Q: The starting design is a nanobody directed at a DNA alkylation repair protein from an Acidobacteriota bacterium.

The nanobody is: EVQLVESGGGLVQAGGSLRLSCVASGITIDLDYMAWYRQPPGNERDWVATILYDVTLYADSVKGRFTVSRDNAKNTLYLQMNSLEPEDTATYYCWDLRNQIWGQGTLVTVSS

The target, possibly one domain of the protein, is: MCFNLFDRTPHAWAKVTQWSSSKDEFVKRTAFALLWSLSVHDKRAGNEPFVQGLVLVERADDDERNFVKKAVNMALRAIGKRNRALNTAAVSVARRLAGSRNATARWVGKDALRETVGRSEETIKRPLTLSAMCCPSQTAPPTP

How does the design sit?

A: It lies against a helical surface. Every structure and every effect on binding described here is computed, not measured. Residues are numbered sequentially along each chain, without an antibody numbering scheme.

The binder's Tyr33 in CDR1 and Tyr53 in CDR2 hydrogen-bond to target Glu58, which also forms a salt bridge with Arg98 in CDR3. The binder's Leu52, Val55, Leu57 and Leu97 cover a largely nonpolar patch that includes target Val51, Leu54, Val55, Ala89 and Val93. Framework residues Tyr37 and Trp47 meet target Glu48.

Q: What does Asp32Leu in CDR1 do in the first round?

A: Predicted binding is reduced. The aspartate has no steady target contact, while the leucine rests against target Arg96, and binder Tyr53 loses its packing against target Glu58. Removing a negative charge near an arginine may cost more than the new contact returns. The starting design remains the incumbent, the best so far and the basis for the next round.

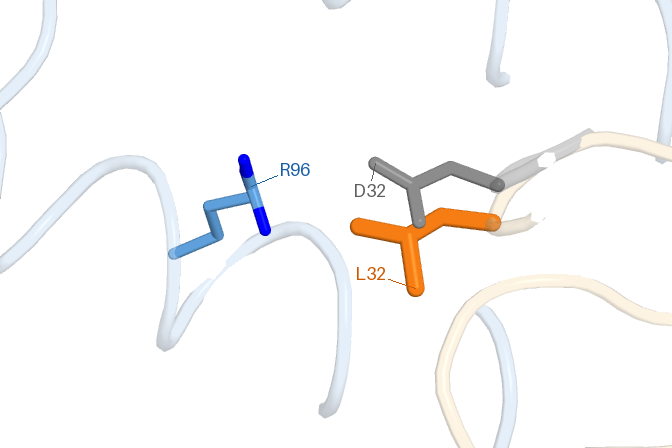
Asp32Leu is shown beside target Arg96, with the old side chain gray, the new one orange and the target blue. These views use one predicted model apiece and draw its polar contacts as dashes; the text follows the consensus of the predictions, so the two can differ.

Q: What about Tyr33Asn, Val55Ile and Arg98Tyr, one in each CDR?

A: By the model, this design is far less likely to bind, and it has no reliable placement. The original Tyr33 and Arg98 both engage target Glu58, while binder Val55 touches target Thr88 and Ala89. Replacing two partners of the glutamate is a plausible cause, though no substitution is tested alone.

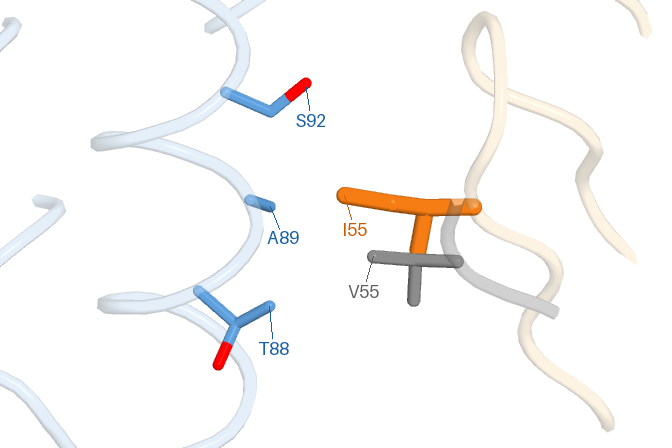
Val55Ile is shown with target Thr88, Ala89 and Ser92.

Q: And Leu52Lys in CDR2 with Leu97Phe in CDR3?

A: Predicted binding is greatly reduced, and no dependable arrangement emerges. Binder Leu52 normally lies against target Leu54 and Val93, and binder Leu97 against target Val55. Lysine would bring a charge into nonpolar surroundings, and phenylalanine may be too bulky.

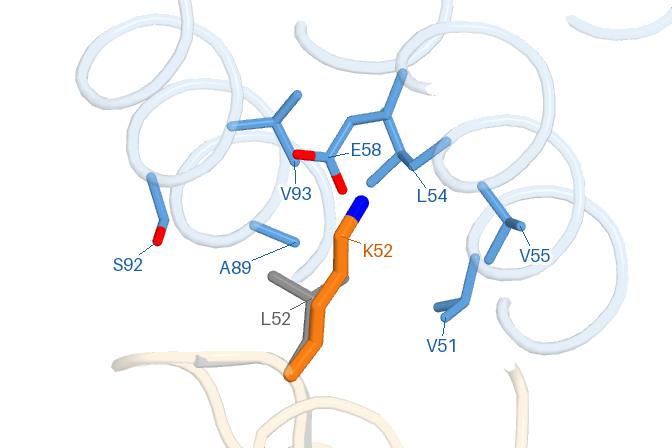
Leu52Lys is overlaid on the earlier pose, near target Leu54, Glu58 and Val93.

Q: How does Leu52Tyr fare alone?

A: The modelled interaction gets much weaker. The tyrosine trades the leucine's partners for target Val51 and Val55 and hydrogen-bonds to target Glu58. The nanobody shifts, its Tyr33 losing hold of that glutamate and its Tyr37 no longer nestling against target Glu48. The larger ring seems to gain its bond at the expense of the surrounding fit.

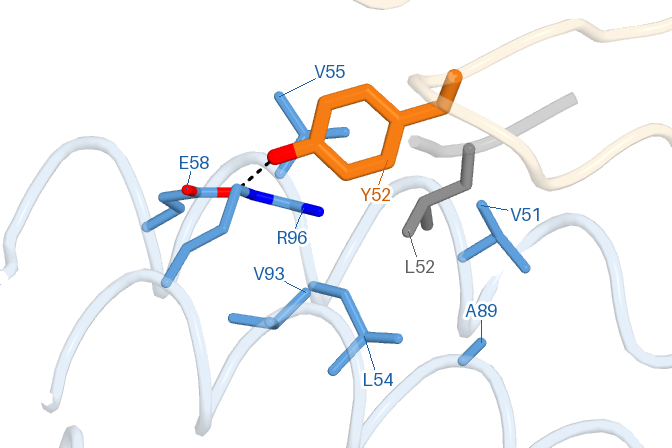
Leu52Tyr appears among target Val51, Leu54, Val55 and Glu58.

Q: What about Leu52Pro?

A: Predicted binding is sharply reduced, with the nanobody's position left uncertain. Proline probably cannot match leucine's reach toward target Leu54 and Val93, and its constrained backbone may distort CDR2.

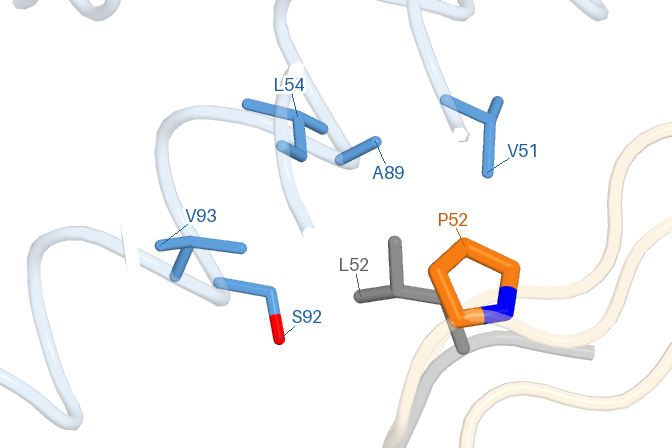
Leu52Pro is overlaid on the earlier pose, near target Leu54, Ala89 and Val93.

Q: And Leu52Ser together with Tyr53Ser?

A: The model makes binding far less likely and settles on no clear complex. In the incumbent, Leu52 covers nonpolar surface, while Tyr53 bonds to target Glu58 and leans on target Arg96. Two small polar serines would probably leave much of that space unfilled.

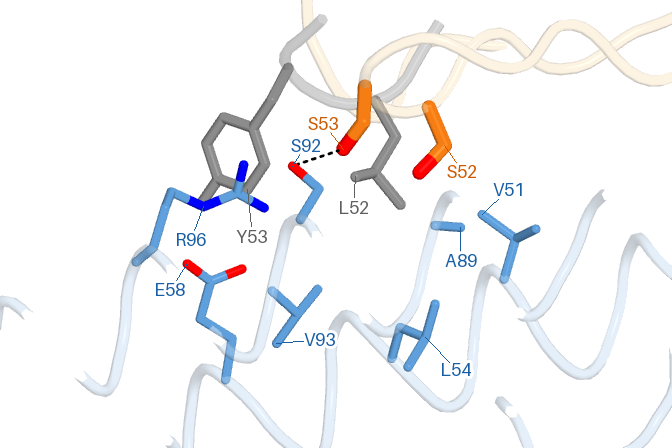
Leu52Ser and Tyr53Ser are shown with target Leu54, Glu58, Val93 and Arg96.

Q: What happens with Ile29Ala, Val55Ala and Arg98Trp?

A: Predicted binding is improved. Binder Trp98 gives up the salt bridge but keeps the backbone hydrogen bond to target Arg59, and its broad ring lies across target Val55, Glu58 and Arg59. Binder Ala55 still touches target Thr88 and Ala89, and position 29 makes no steady contact either way.

Elsewhere, binder Asp32 gains a salt bridge to target Arg96 and binder Leu57 reaches target Leu86, while binder Leu52 loses target Val93. The tryptophan's coverage may explain the gain, but the three substitutions share the credit, and all enter the new incumbent.

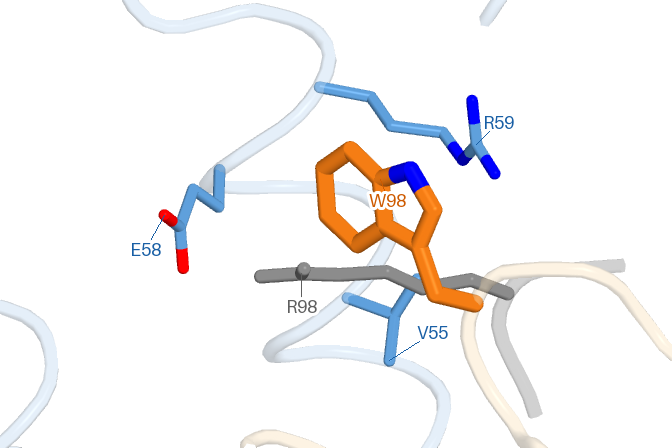
Arg98Trp is shown with target Val55, Glu58 and Arg59.

Q: How do Leu52Ile and Leu57Phe in CDR2 compare with that?

A: They make the modelled interaction much weaker. Binder residue 52 keeps target Ala89 but exchanges target Leu54 for Val51. The phenylalanine retains Leu57's target neighbours, Asn47, Val51, Ala85 and Leu86, and adds Ala89. These contacts hardly explain so large a drop, though shape may matter as much as nonpolar character.

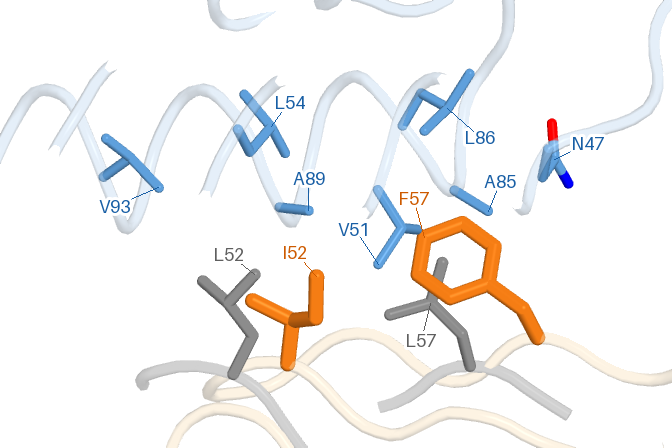
Leu52Ile and Leu57Phe appear with target Val51, Leu54, Ala85 and Ala89.

Q: What about Ala55Tyr, Trp98Phe and Gln100Trp?

A: Predicted binding is greatly reduced, and no trustworthy placement results. Tyrosine may crowd target Thr88 and Ala89 where alanine fits, and phenylalanine offers less surface than tryptophan. Gln100 in CDR3 only grazes target Gln52, so room for a large ring there is uncertain.

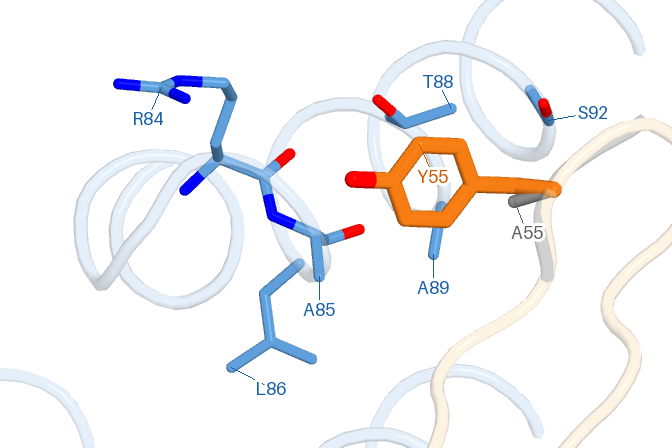
Ala55Tyr is overlaid on the earlier pose, near target Ala85, Thr88 and Ala89.

Q: And Tyr53Leu, Leu57Ile and Leu97Asp?

A: This variant is far less likely to bind, by the model, which cannot position it reliably. Leucine cannot reproduce the tyrosine's hydrogen bond to target Glu58, isoleucine changes the shape facing target Val51, and aspartate would put a charge against target Val55. Any of these could contribute.

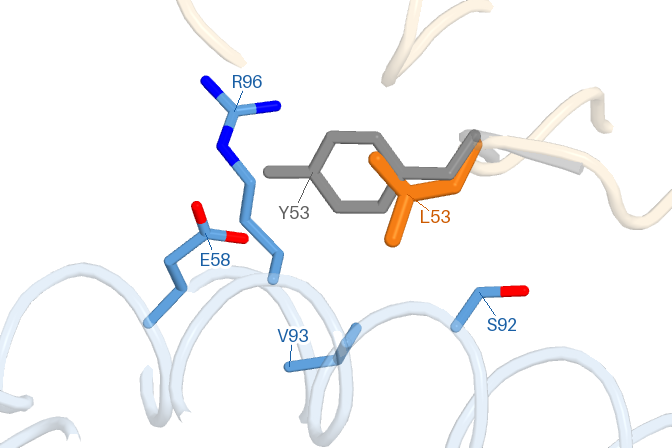
Tyr53Leu is overlaid on the earlier pose, near target Glu58, Ser92, Val93 and Arg96.

Q: What does Tyr53His do?

A: The modelled interaction gets stronger, and His53 joins the incumbent. Like tyrosine, it hydrogen-bonds to target Glu58 and fits against target Ser92, Val93 and Arg96. Binder Leu52 regains target Val93, while binder Tyr33 loses target Val55 and binder Leu57 loses target Asn47 and Leu86. The smaller ring may let the loop settle differently in this design, but the contacts give no clear reason.

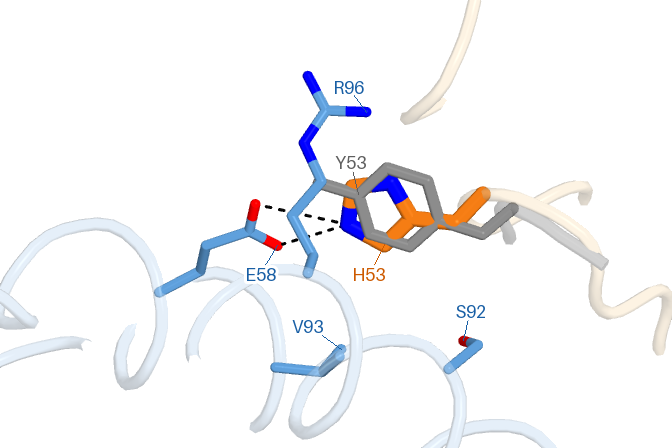
Tyr53His is shown with target Glu58, Ser92, Val93 and Arg96.

Q: What comes of Leu97Thr and Trp98Glu in CDR3?

A: Predicted binding is reduced by a wide margin. The threonine keeps target Val55 and adds a backbone hydrogen bond to target Arg59, but the glutamate merely brushes that arginine, losing the tryptophan's broad coverage. Binder Leu52 slips from target Leu54 and Val93 to Ala89, while binder Tyr33 picks up target Leu54 and Val55. Lost packing and an acid near target Glu58 are plausible causes.

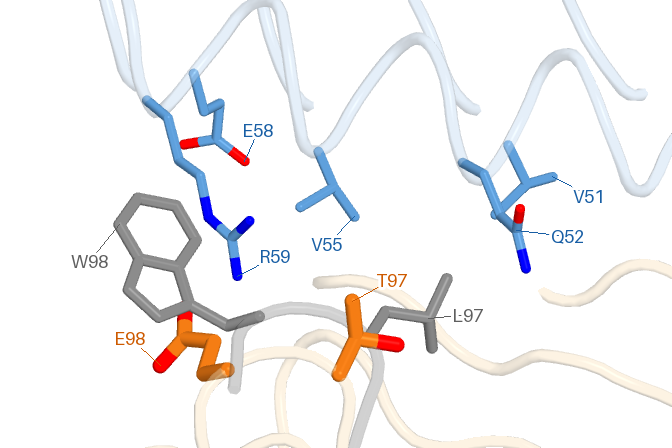
Leu97Thr and Trp98Glu appear with target Val55, Glu58 and Arg59.

Q: And Tyr33His, Leu57Lys and Leu97Thr?

A: Binding becomes far less likely in the model, with no well-defined complex. Lysine would place a charge where leucine meets target Val51, Ala85 and Ala89. That seems unfavorable, although the other substitutions also alter partners of target Glu58 and Val55.

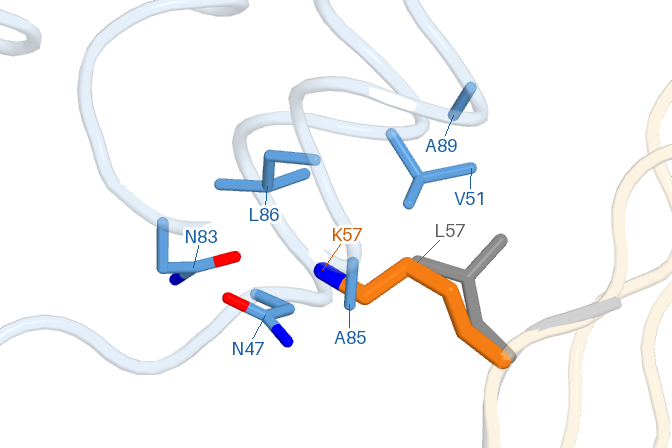
Leu57Lys is overlaid on the earlier pose, near target Val51, Ala85 and Ala89.

Q: How about Tyr33Arg with Leu97Asn?

A: Predicted binding is improved, and both are carried forward. Binder Arg33 replaces the tyrosine's hydrogen bond to target Glu58 with a salt bridge and touches target Val55, though it sits near the like charge of target Arg96. Binder Asn97 keeps the leucine's contact with target Val55 and adds a hydrogen bond to target Gln52. Either new polar pairing could account for the gain.

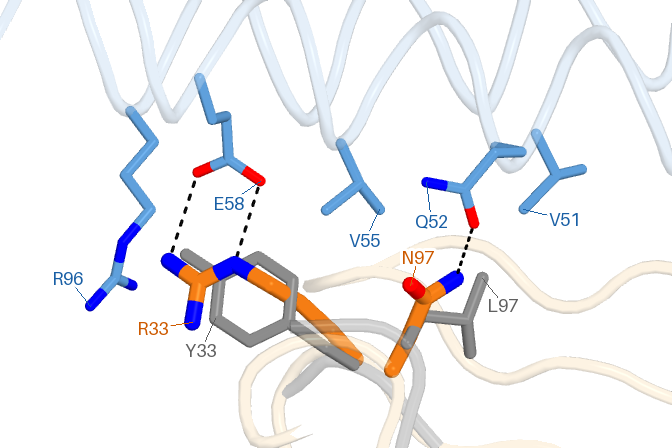
Tyr33Arg and Leu97Asn are shown with target Gln52, Val55, Glu58 and Arg96.

Q: What does Asp30Glu in CDR1 do?

A: It leaves predicted binding essentially unchanged, so the incumbent keeps Asp30. Either acid only skims target Arg96, and extra length at the edge of the interface apparently matters little.

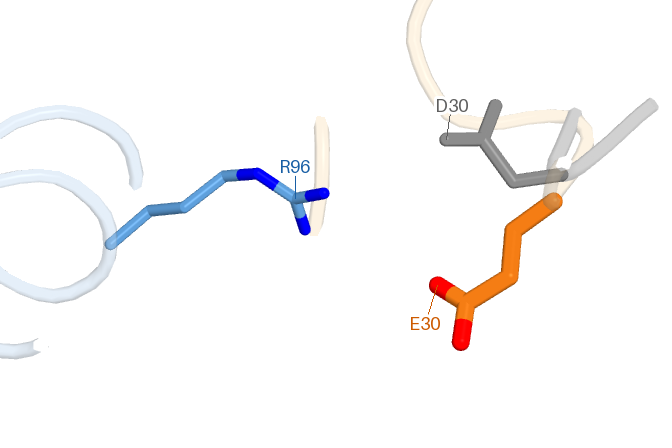
Asp30Glu is shown beside target Arg96.

Q: And Leu52Pro with Ala55Gly?

A: The modelled interaction gets far weaker, and its geometry is unresolved. The incumbent's Leu52 touches target Leu54 and Val93 and makes a backbone hydrogen bond to target Ser92. Proline may disrupt this arrangement, while glycine removes the methyl group facing target Thr88 and Ala89.

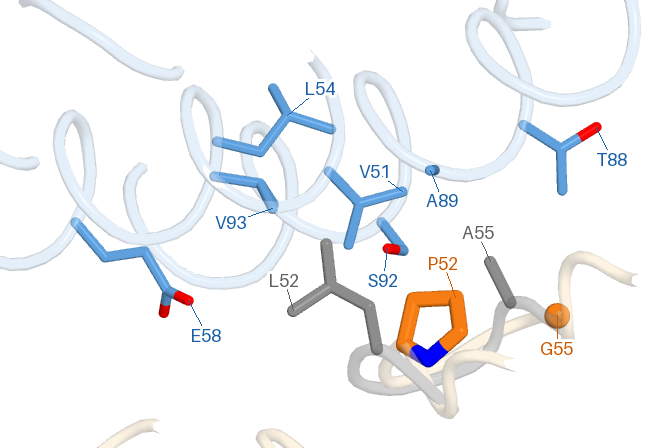
Leu52Pro and Ala55Gly are overlaid on the earlier pose, near target Leu54, Thr88, Ala89 and Val93.

Q: What about Leu52Pro with His53Tyr?

A: By the model, this pair makes binding much less likely, leaving no credible placement. Both histidine and tyrosine bond to target Glu58 in earlier designs, so suspicion falls on proline, which is damaging alone in the starting design.

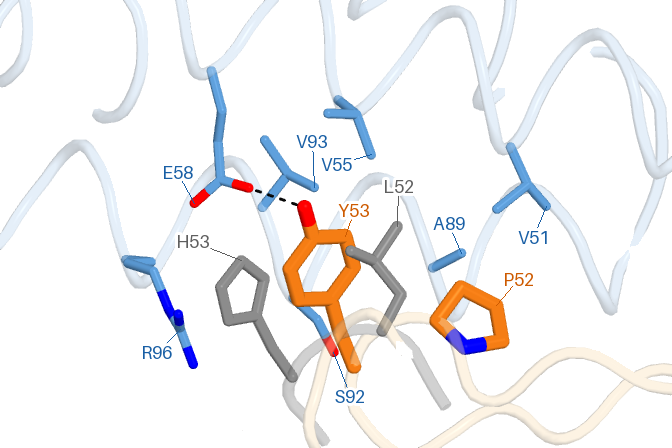
Leu52Pro and His53Tyr appear with target Glu58, Ser92, Val93 and Arg96.

Q: And His53Tyr by itself?

A: Predicted binding is about the same, and the incumbent keeps His53. Tyrosine makes the same contacts with target Glu58, Ser92, Val93 and Arg96, while binder Leu57 trades target Ala89 for Asn47. This points to proline as the problem in the previous round, and suggests that histidine's earlier advantage depends on the surrounding residues.

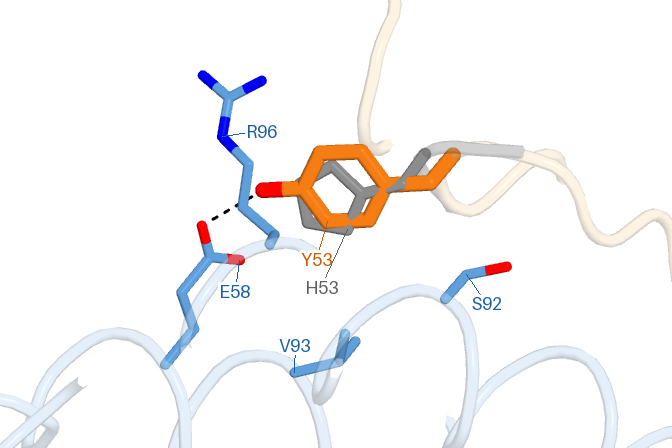
His53Tyr is shown with target Glu58, Ser92, Val93 and Arg96.

Q: Which design is best overall?

A: It carries Ile29Ala, Tyr33Arg, Tyr53His, Val55Ala, Leu97Asn and Arg98Trp. Its predicted binding is greatly improved over the start, and its interface is modelled with confidence.

Its sequence is: EVQLVESGGGLVQAGGSLRLSCVASGITADLDRMAWYRQPPGNERDWVATILHDATLYADSVKGRFTVSRDNAKNTLYLQMNSLEPEDTATYYCWDNWNQIWGQGTLVTVSS

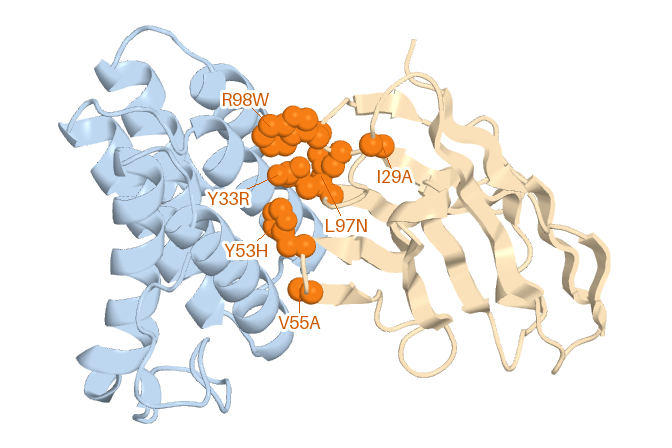
The whole final complex is shown with the target pale blue, the binder pale orange and the side chains that differ from the start as orange spheres.

Q: What does this target want from a binder?

A: The predictions favor a closely fitted nonpolar centre with polar partners around it. In the binder, that centre is Leu52 against target Leu54 and Val93, Leu57 against target Val51, Ala85 and Ala89, and a small residue such as Ala55 beside target Thr88. The evidence is firmest for Leu52, since binder positions 55 and 57 change only alongside others.

Around target Glu58, they favor a hydrogen-bonding ring at binder position 53, either histidine or tyrosine. Arg33 supplies a complementary charge and Trp98 a broad surface reaching target Val55 and Arg59, though neither is tested alone. Binder Asp32, Tyr37 and Asn97 provide polar partners for target Arg96, Glu48 and Gln52, respectively.

The predictions disfavor every tested replacement of binder Leu52, as well as leucine at position 32. With less certainty, because the substitutions come in groups, they also argue against a bulky ring at binder position 55, lysine at 57, and acidic side chains at 97 or 98.